The starting design was a nanobody (VHH) that sat against a polymerase beta nucleotidyltransferase domain-containing protein from the Parcubacteria group, touching it with all three CDR loops. All structures and outcomes described here were computed, not measured. Numbering is sequential along each chain and follows no antibody scheme.

Target: MITNEQKNKIAEIAKRHKLALVVLFGSQATGHTHRRSDVDIGYVADKEIDYRENYEISMEMARIFKNPDVELVNIYNVAPDFKKQIADTGIVLYDGNESVFDLFKIHANRIYMETKSLRDYRLTYIKSFLQRYAQ

Starting design: QVKLQQSGGGLVQPGGSLRLSCAASESLEFFNLMGWYRQAPGNQRELVATISFFGGKNYADSVKGRFTISRDNAKNTVYLQMNNLEPGDTAVYYCNLKRNSPSGGTESYWGQGTQVTVSS

Structure prediction before any mutation:
């Protein structure tokens, strides 16, 4: 459970770096990059956050959570199914105008649905291939 | 492929106003960040203004209070209203739209550029 002191510190970081939204989530999207994190922090920002600024924010977050293994992720840029998973299960740590997470959920669901036919086609193709070759 | 068509530049006297437009061939709702950059001869391209999908705006210090970024989702168009123009605002202005790549990461699209000239 996050304390009021931790919330205030996260809000200060978010305002300074122009983050519109900060959420806590699991690190499922990084499995292929062989990265592990006990604390996965997602953000949406009103500006581009480069590598140096990302690292600075992650260090500030690591101090708040007392955990060196913080990963900071731009959740607008993740794959559609992962984005939807974050929208469905993410825990809001900061929301700049109390509505950004709701807008993120709408965006994530729309993108997920608009890419659904491609995902369904891949599954149908794989299923047909496996049935044909009985492997 | 996303195509961006810019319009609205030109020659203006100091203190004057211009509005730049950037029409996208796809819905703006698919883009995370939309913005304007400018480049004067011999200089690096610099940020002027951005607007995020979520409505947050960011401006370079040199244009705060004089320039306003906005969008019209029905027209798939991003605007830059430039007021109280100064000779130092003379540059080629480029619109830029960024979105989520299907494989993850960011795709970035640029307009063709619009000349703005503020003559003293």
């Amino acid at each position: 459970m996050i304390t009021n002191e931790q919330k205030n510190k996260i809000a200060e970081i978010a305002k300074r770096h122009k983050l519109a939204l900060v959420v806590l989530f699991g690190s499922q999207a990084t499995g292929h990059t062989h990265r592990r994190s006990d604390v996965d922090i997602g953000y949406v920002a009103d500006k581009e956050i480069d590598y140096r600024e990302n690292y600075e924010i992650s260090m500030e977050m690591a101090r708040i959570f007392k955990n060196p293994d913080v990963e900071l992720v731009n959740i607008y840029n993740v794959a559609p199914d992962f984005k939807k998973q974050i929208a469905d299960t993410g825990i809001v740590l900061y929301d700049g105008n109390e509505s950004v997470f709701d807008l993120f959920k709408i965006h994530a669901n729309r993108i997920y649905m608009e890419t659904k036919s491609l995902r369904d086609y891949r599954l149908t193709y794989i299923k047909s291939f496996l049935q044909r070759y009985a492997q | 492929q996303v195509k961006l068509q810019q319009s609205g530049g030109g020659l203006v006297q100091p203190g004057g106003s211009l509005r730049l437009s950037c029409a996208a061939s796809e819905s703006l709702e698919f883009f995370n960040l939309m913005g304007w950059y400018r480049q004067a001869p011999g200089n690096q391209r610099e940020l002027v203004a951005t607007i995020s999908f979520f409505g947050g705006k960011n401006y370079a210090d040199s244009v705060k209070g004089r320039f306003t970024i906005s969008r019209d989702n029905a027209k798939n168009t991003v605007y830059l209203q430039m007021n109280n123009l100064e000779p130092g605002d003379t540059a080629v202005y480029y619109c830029n739209l960024k979105r989520n790549s299907p494989s993850g990461g960011t795709e970035s699209y640029w307009g063709q550029g619009t000349q703005v000239t503020v003559s003293s």

CDR1 lay against the target's K47, E48, Y76, I111 and E114. CDR2 hydrogen-bonded to target D46 and set two phenylalanines against a largely hydrophobic patch including V44, Y76, V100, L103 and F104. CDR3 reached target E48, N77 and V78. Each variant was built from the best design so far, the incumbent, and compared with it.

The first variant changed F to Y at position 30 in CDR1 and S to G at position 101 in CDR3. F30 had rested on target I111 and E114, while S101 had no stable contact. Predicted binding after the pair was stronger, and both changes were kept. Y30 hydrogen-bonded to target E114, G101 made no lasting contact, and binder F53 left target Y76. The added hydroxyl or a more flexible CDR3 may have helped, but the two were not separated.

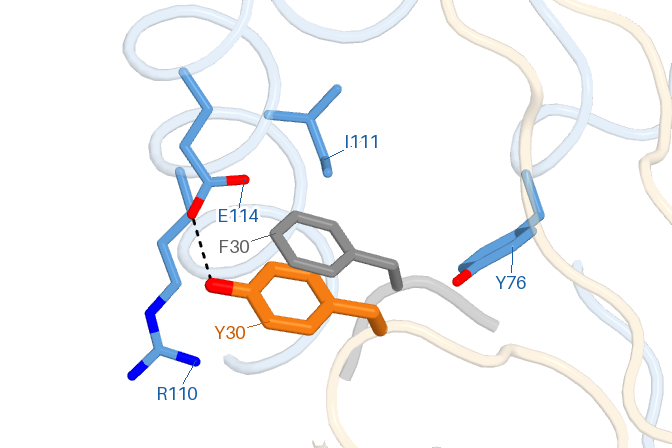
F to Y at position 30 near target Y76, R110, I111 and E114, with the old side chain gray, the new one orange and target residues blue. These views use one predicted model apiece and draw its polar contacts as dashes; only those that persist from model to model count as bonds in the text.

Next came G to R at position 105 in CDR3, where the glycine had formed a backbone-to-backbone hydrogen bond with target N77. The predicted outcome was a loss of affinity. The variant could not be placed reliably, so its contacts offered no explanation. A long side chain may be hard to accommodate where the two backbones meet.

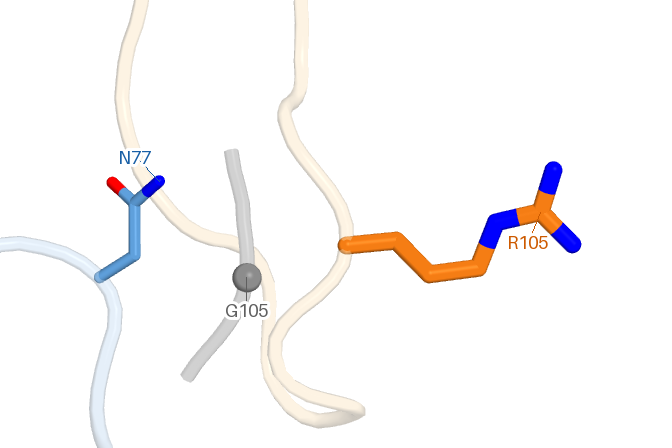
G to R at position 105, with target N77.

The neighbouring change, G to T at position 104, replaced a glycine that grazed target N77, V78 and A79. Computed against the incumbent, it was strongly negative for binding. No dependable binding mode emerged. Threonine branches close to the backbone and may have crowded the target or restricted the loop's turn.

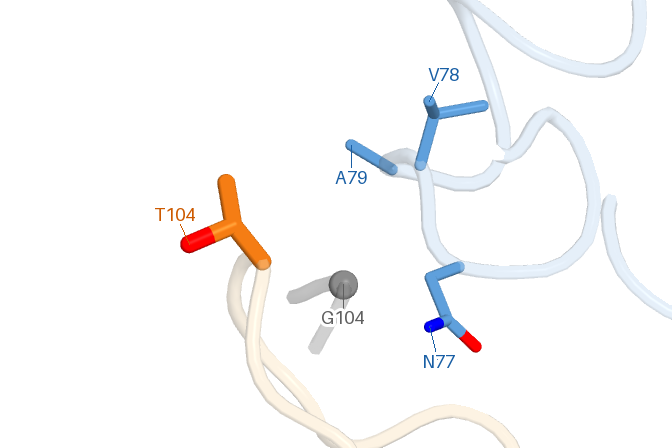
G to T at position 104, laid onto the earlier design's pose, with target N77, V78 and A79.

In CDR2, G to H at position 56 altered a residue in light contact with target D46. Binding after this change was predicted to be much weaker. The nanobody's placement became uncertain, possibly because the site lacked room for a ring or needed a backbone shape that favors glycine.

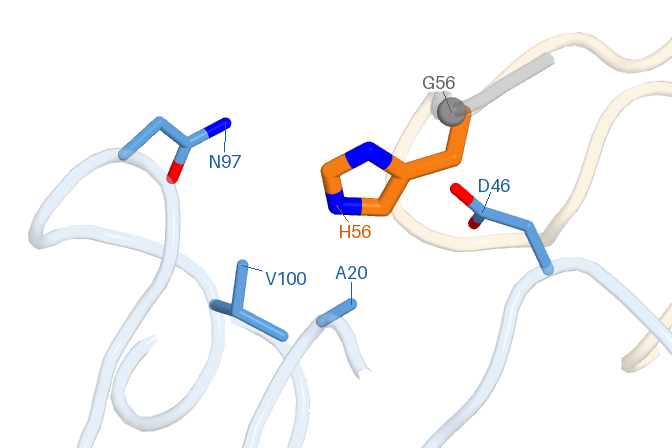
G to H at position 56, with target A20, D46, N97 and V100.

Another variant combined G to D at position 56 with G to V at position 105, replacing the glycines beside target D46 and N77, respectively. A large loss of affinity was predicted, and no trustworthy arrangement was found. Aspartate could have been repelled by D46, and valine could have disturbed the backbone bond to N77, but neither could be singled out.

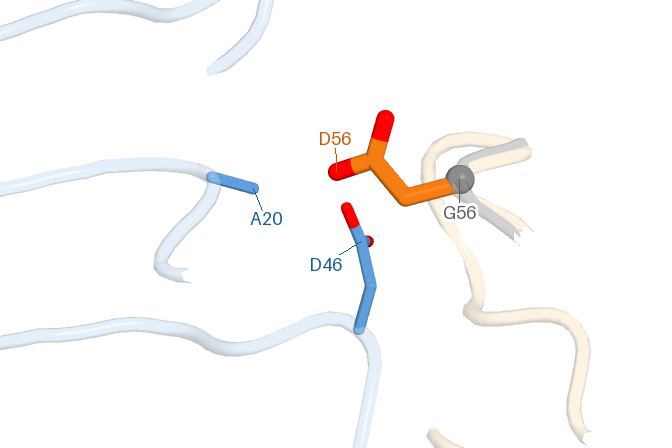
G to D at position 56, laid onto the earlier design's pose, with target A20 and D46.

F to V at position 54 shortened a CDR2 side chain that had contacted target V44, V100, L103 and F104. In the computed comparison it was positive for binding, and it was carried forward. V54 touched only target V100 and L103, but binder F53 gained V44 and regained Y76. The smaller residue probably let the adjacent ring settle into the hydrophobic patch.

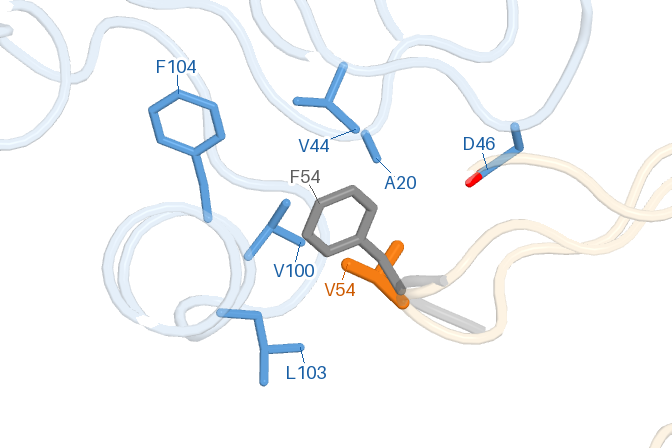
F to V at position 54, with target V44, V100, L103 and F104.

G to Y at position 56 again replaced the glycine that brushed target D46. Modelled binding was much weaker, with the nanobody's position unresolved. Histidine, tyrosine and, in a pair, aspartate had now fared alike here, suggesting a constraint on space or backbone shape more than on charge.

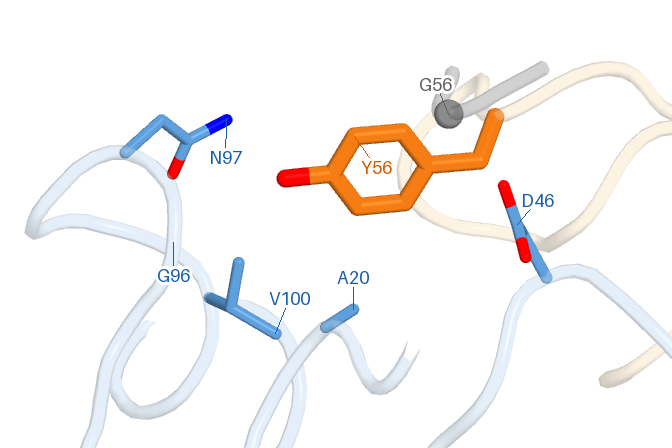
G to Y at position 56, with target A20, D46, G96, N97 and V100.

In CDR3, N to D at position 100 changed a residue that lay against target Y76 and N77 and hydrogen-bonded to K83 and the N77 backbone. The prediction was a gain of affinity, and the variant became the incumbent. D100 gave up N77 but kept Y76, formed a salt bridge with K83 and hydrogen-bonded to H107. The two side chains are nearly the same size, so the negative charge beside the lysine was the likely cause.

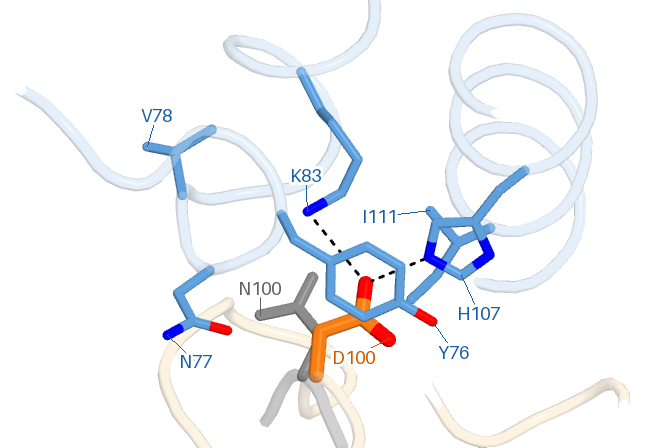
N to D at position 100, with target Y76, N77, K83 and H107.

The following variant restored two starting residues, with D to N at position 100 and G to S at position 101. D100 had engaged target Y76, K83 and H107, and G101 had skimmed I111. Relative to the incumbent, the pair was computed to be strongly negative for binding. N100 touched target Y76 and N77, but had only a hydrogen bond to K83 and none to H107. S101 found no consistent partner. Losing the salt bridge probably contributed, although serine may also have mattered.

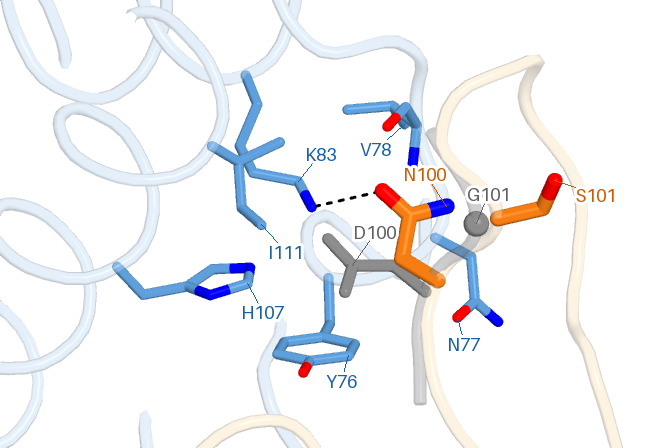
D to N at position 100 and G to S at position 101, with target Y76, N77, K83, H107 and I111.

D to P at position 100 replaced the same aspartate and its links to target K83 and H107. Binding afterwards was expected to be much weaker. P100 retained only target Y76. Proline's side chain can make neither polar interaction, and its rigid ring may also have distorted the loop.

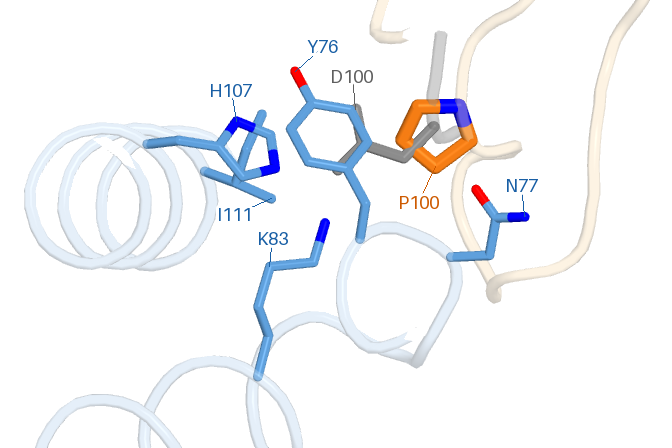
D to P at position 100, with target Y76, K83 and H107.

L to F at position 33 enlarged a CDR1 residue nestled against target D46, K47 and E48. The predicted outcome was a large drop in affinity. No convincing complex was obtained, and the ring may have been too bulky for a site so close to this target loop.

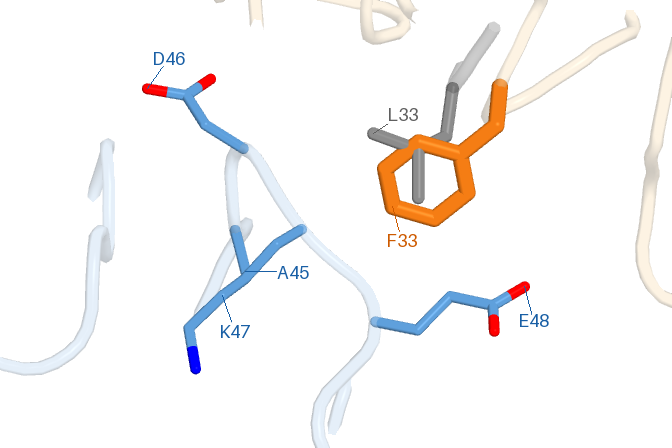
L to F at position 33, with target A45, D46, K47 and E48.

G to L at position 101 replaced the CDR3 glycine at the edge of target I111. Set against the incumbent, it was modelled as strongly negative for binding. L101 held no persistent contact, so the contacts did not explain the effect. Together with the serine variants, it suggested that glycine helps the loop adopt its bound shape.

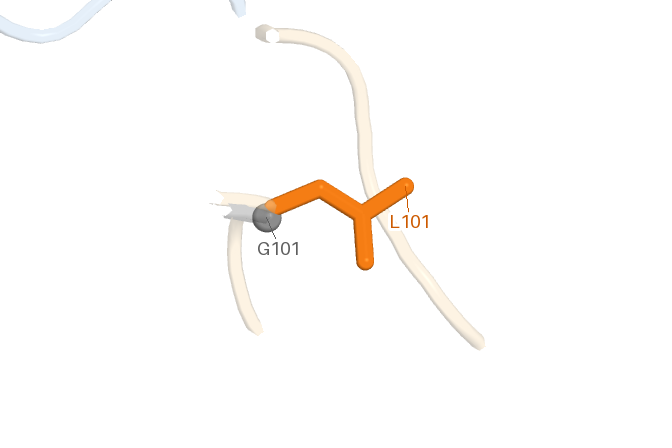
G to L at position 101, with no target residue close enough to be drawn.

N to Y at position 32 changed a CDR1 residue resting on target Y76. Predicted binding was stronger, and the change was retained. Y32 stayed on Y76 and added a hydrogen bond to target N77. Elsewhere, binder D100 gained packing against target K83, while binder V54 lost L103. Tyrosine probably suited the site by offering both an aromatic face and a polar tip.

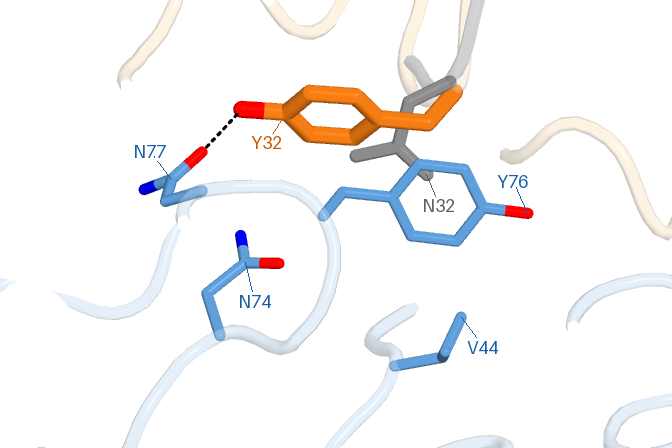
N to Y at position 32, with target V44, N74, Y76 and N77.

S to N at position 52 lengthened a CDR2 residue that touched and hydrogen-bonded to target D46. Essentially no change in affinity was predicted, and serine stayed. N52 kept both interactions and added a hydrogen bond to the target's A45 backbone, while binder N58 gained contact with D46 and binder L33 lost it. These shifts apparently balanced out.

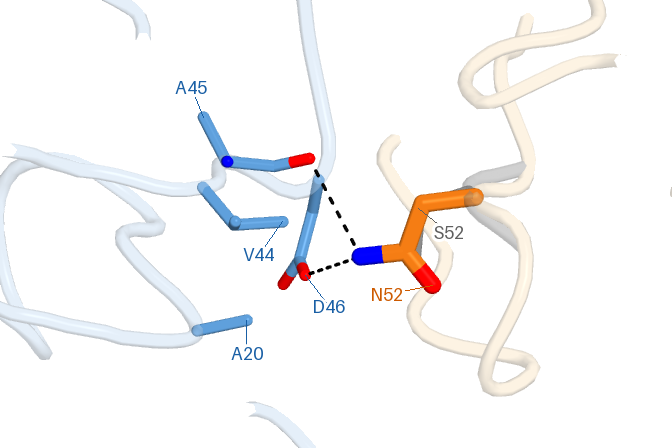
S to N at position 52, with target A20, V44, A45 and D46.

K to H at position 57 replaced a CDR2 lysine in marginal contact with target K18 and D46. The computed result was about flat for binding, and the incumbent stood. H57 hydrogen-bonded to target K18 through its backbone, which suggested that the side chain here mattered little.

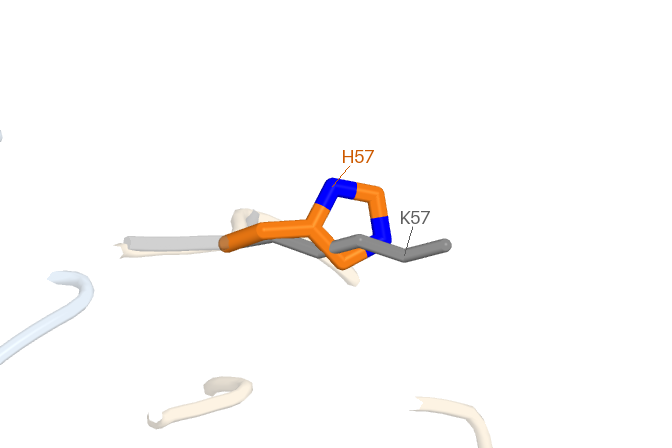
K to H at position 57, with no target residue close enough to be drawn.

S to F at position 52 replaced the serine bonded to target D46. Binding after this change was predicted to be much weaker, and the complex could not be modelled with confidence. Unlike serine and asparagine, phenylalanine has no side-chain hydrogen-bond donor for the carboxylate, and it was probably too large as well.

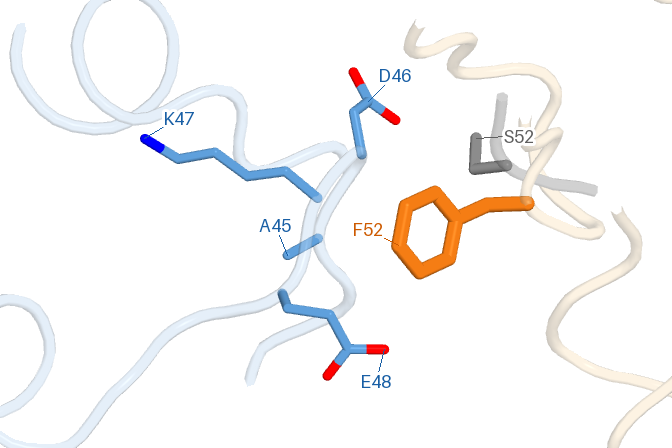
S to F at position 52, with target A45, D46, K47 and E48.

The best design overall carried Y30, Y32, V54, D100 and G101. It was predicted to bind far better than the start, with a confidently modelled interface. In this complex Y30 lay against target R110, and its earlier bond to E114 was absent.

Final design: QVKLQQSGGGLVQPGGSLRLSCAASESLEYFYLMGWYRQAPGNQRELVATISFVGGKNYADSVKGRFTISRDNAKNTVYLQMNNLEPGDTAVYYCNLKRDGPSGGTESYWGQGTQVTVSS

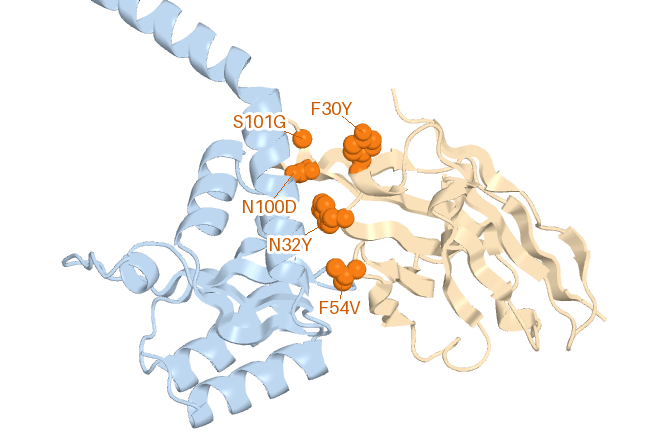
The whole final complex, with the target pale blue, the binder pale orange and side chains that differ from the start as orange spheres.

For this target, the predictions favor a binder that engages three neighbouring areas. Around target Y76, N77, K83 and H107, they favor an aspartate at binder position 100 for the salt bridge and a tyrosine at 32, with G105 and T106 hydrogen-bonding to N77. On the hydrophobic patch of target V44, V100 and L103, they favor a small nonpolar residue at 54 beside the ring of F53. Along the target loop from D46 to E48, they favor a small hydrogen-bond donor at 52 and leucine over phenylalanine at 33. Binder T50, N58 and K98, the last in a salt bridge with target E48, also held this loop but were never varied. The predictions argue against bulky rings at 33 and 52, removing the charge at 100, and replacing the glycines at 56, 101, 104 and 105, even where those glycines make little contact.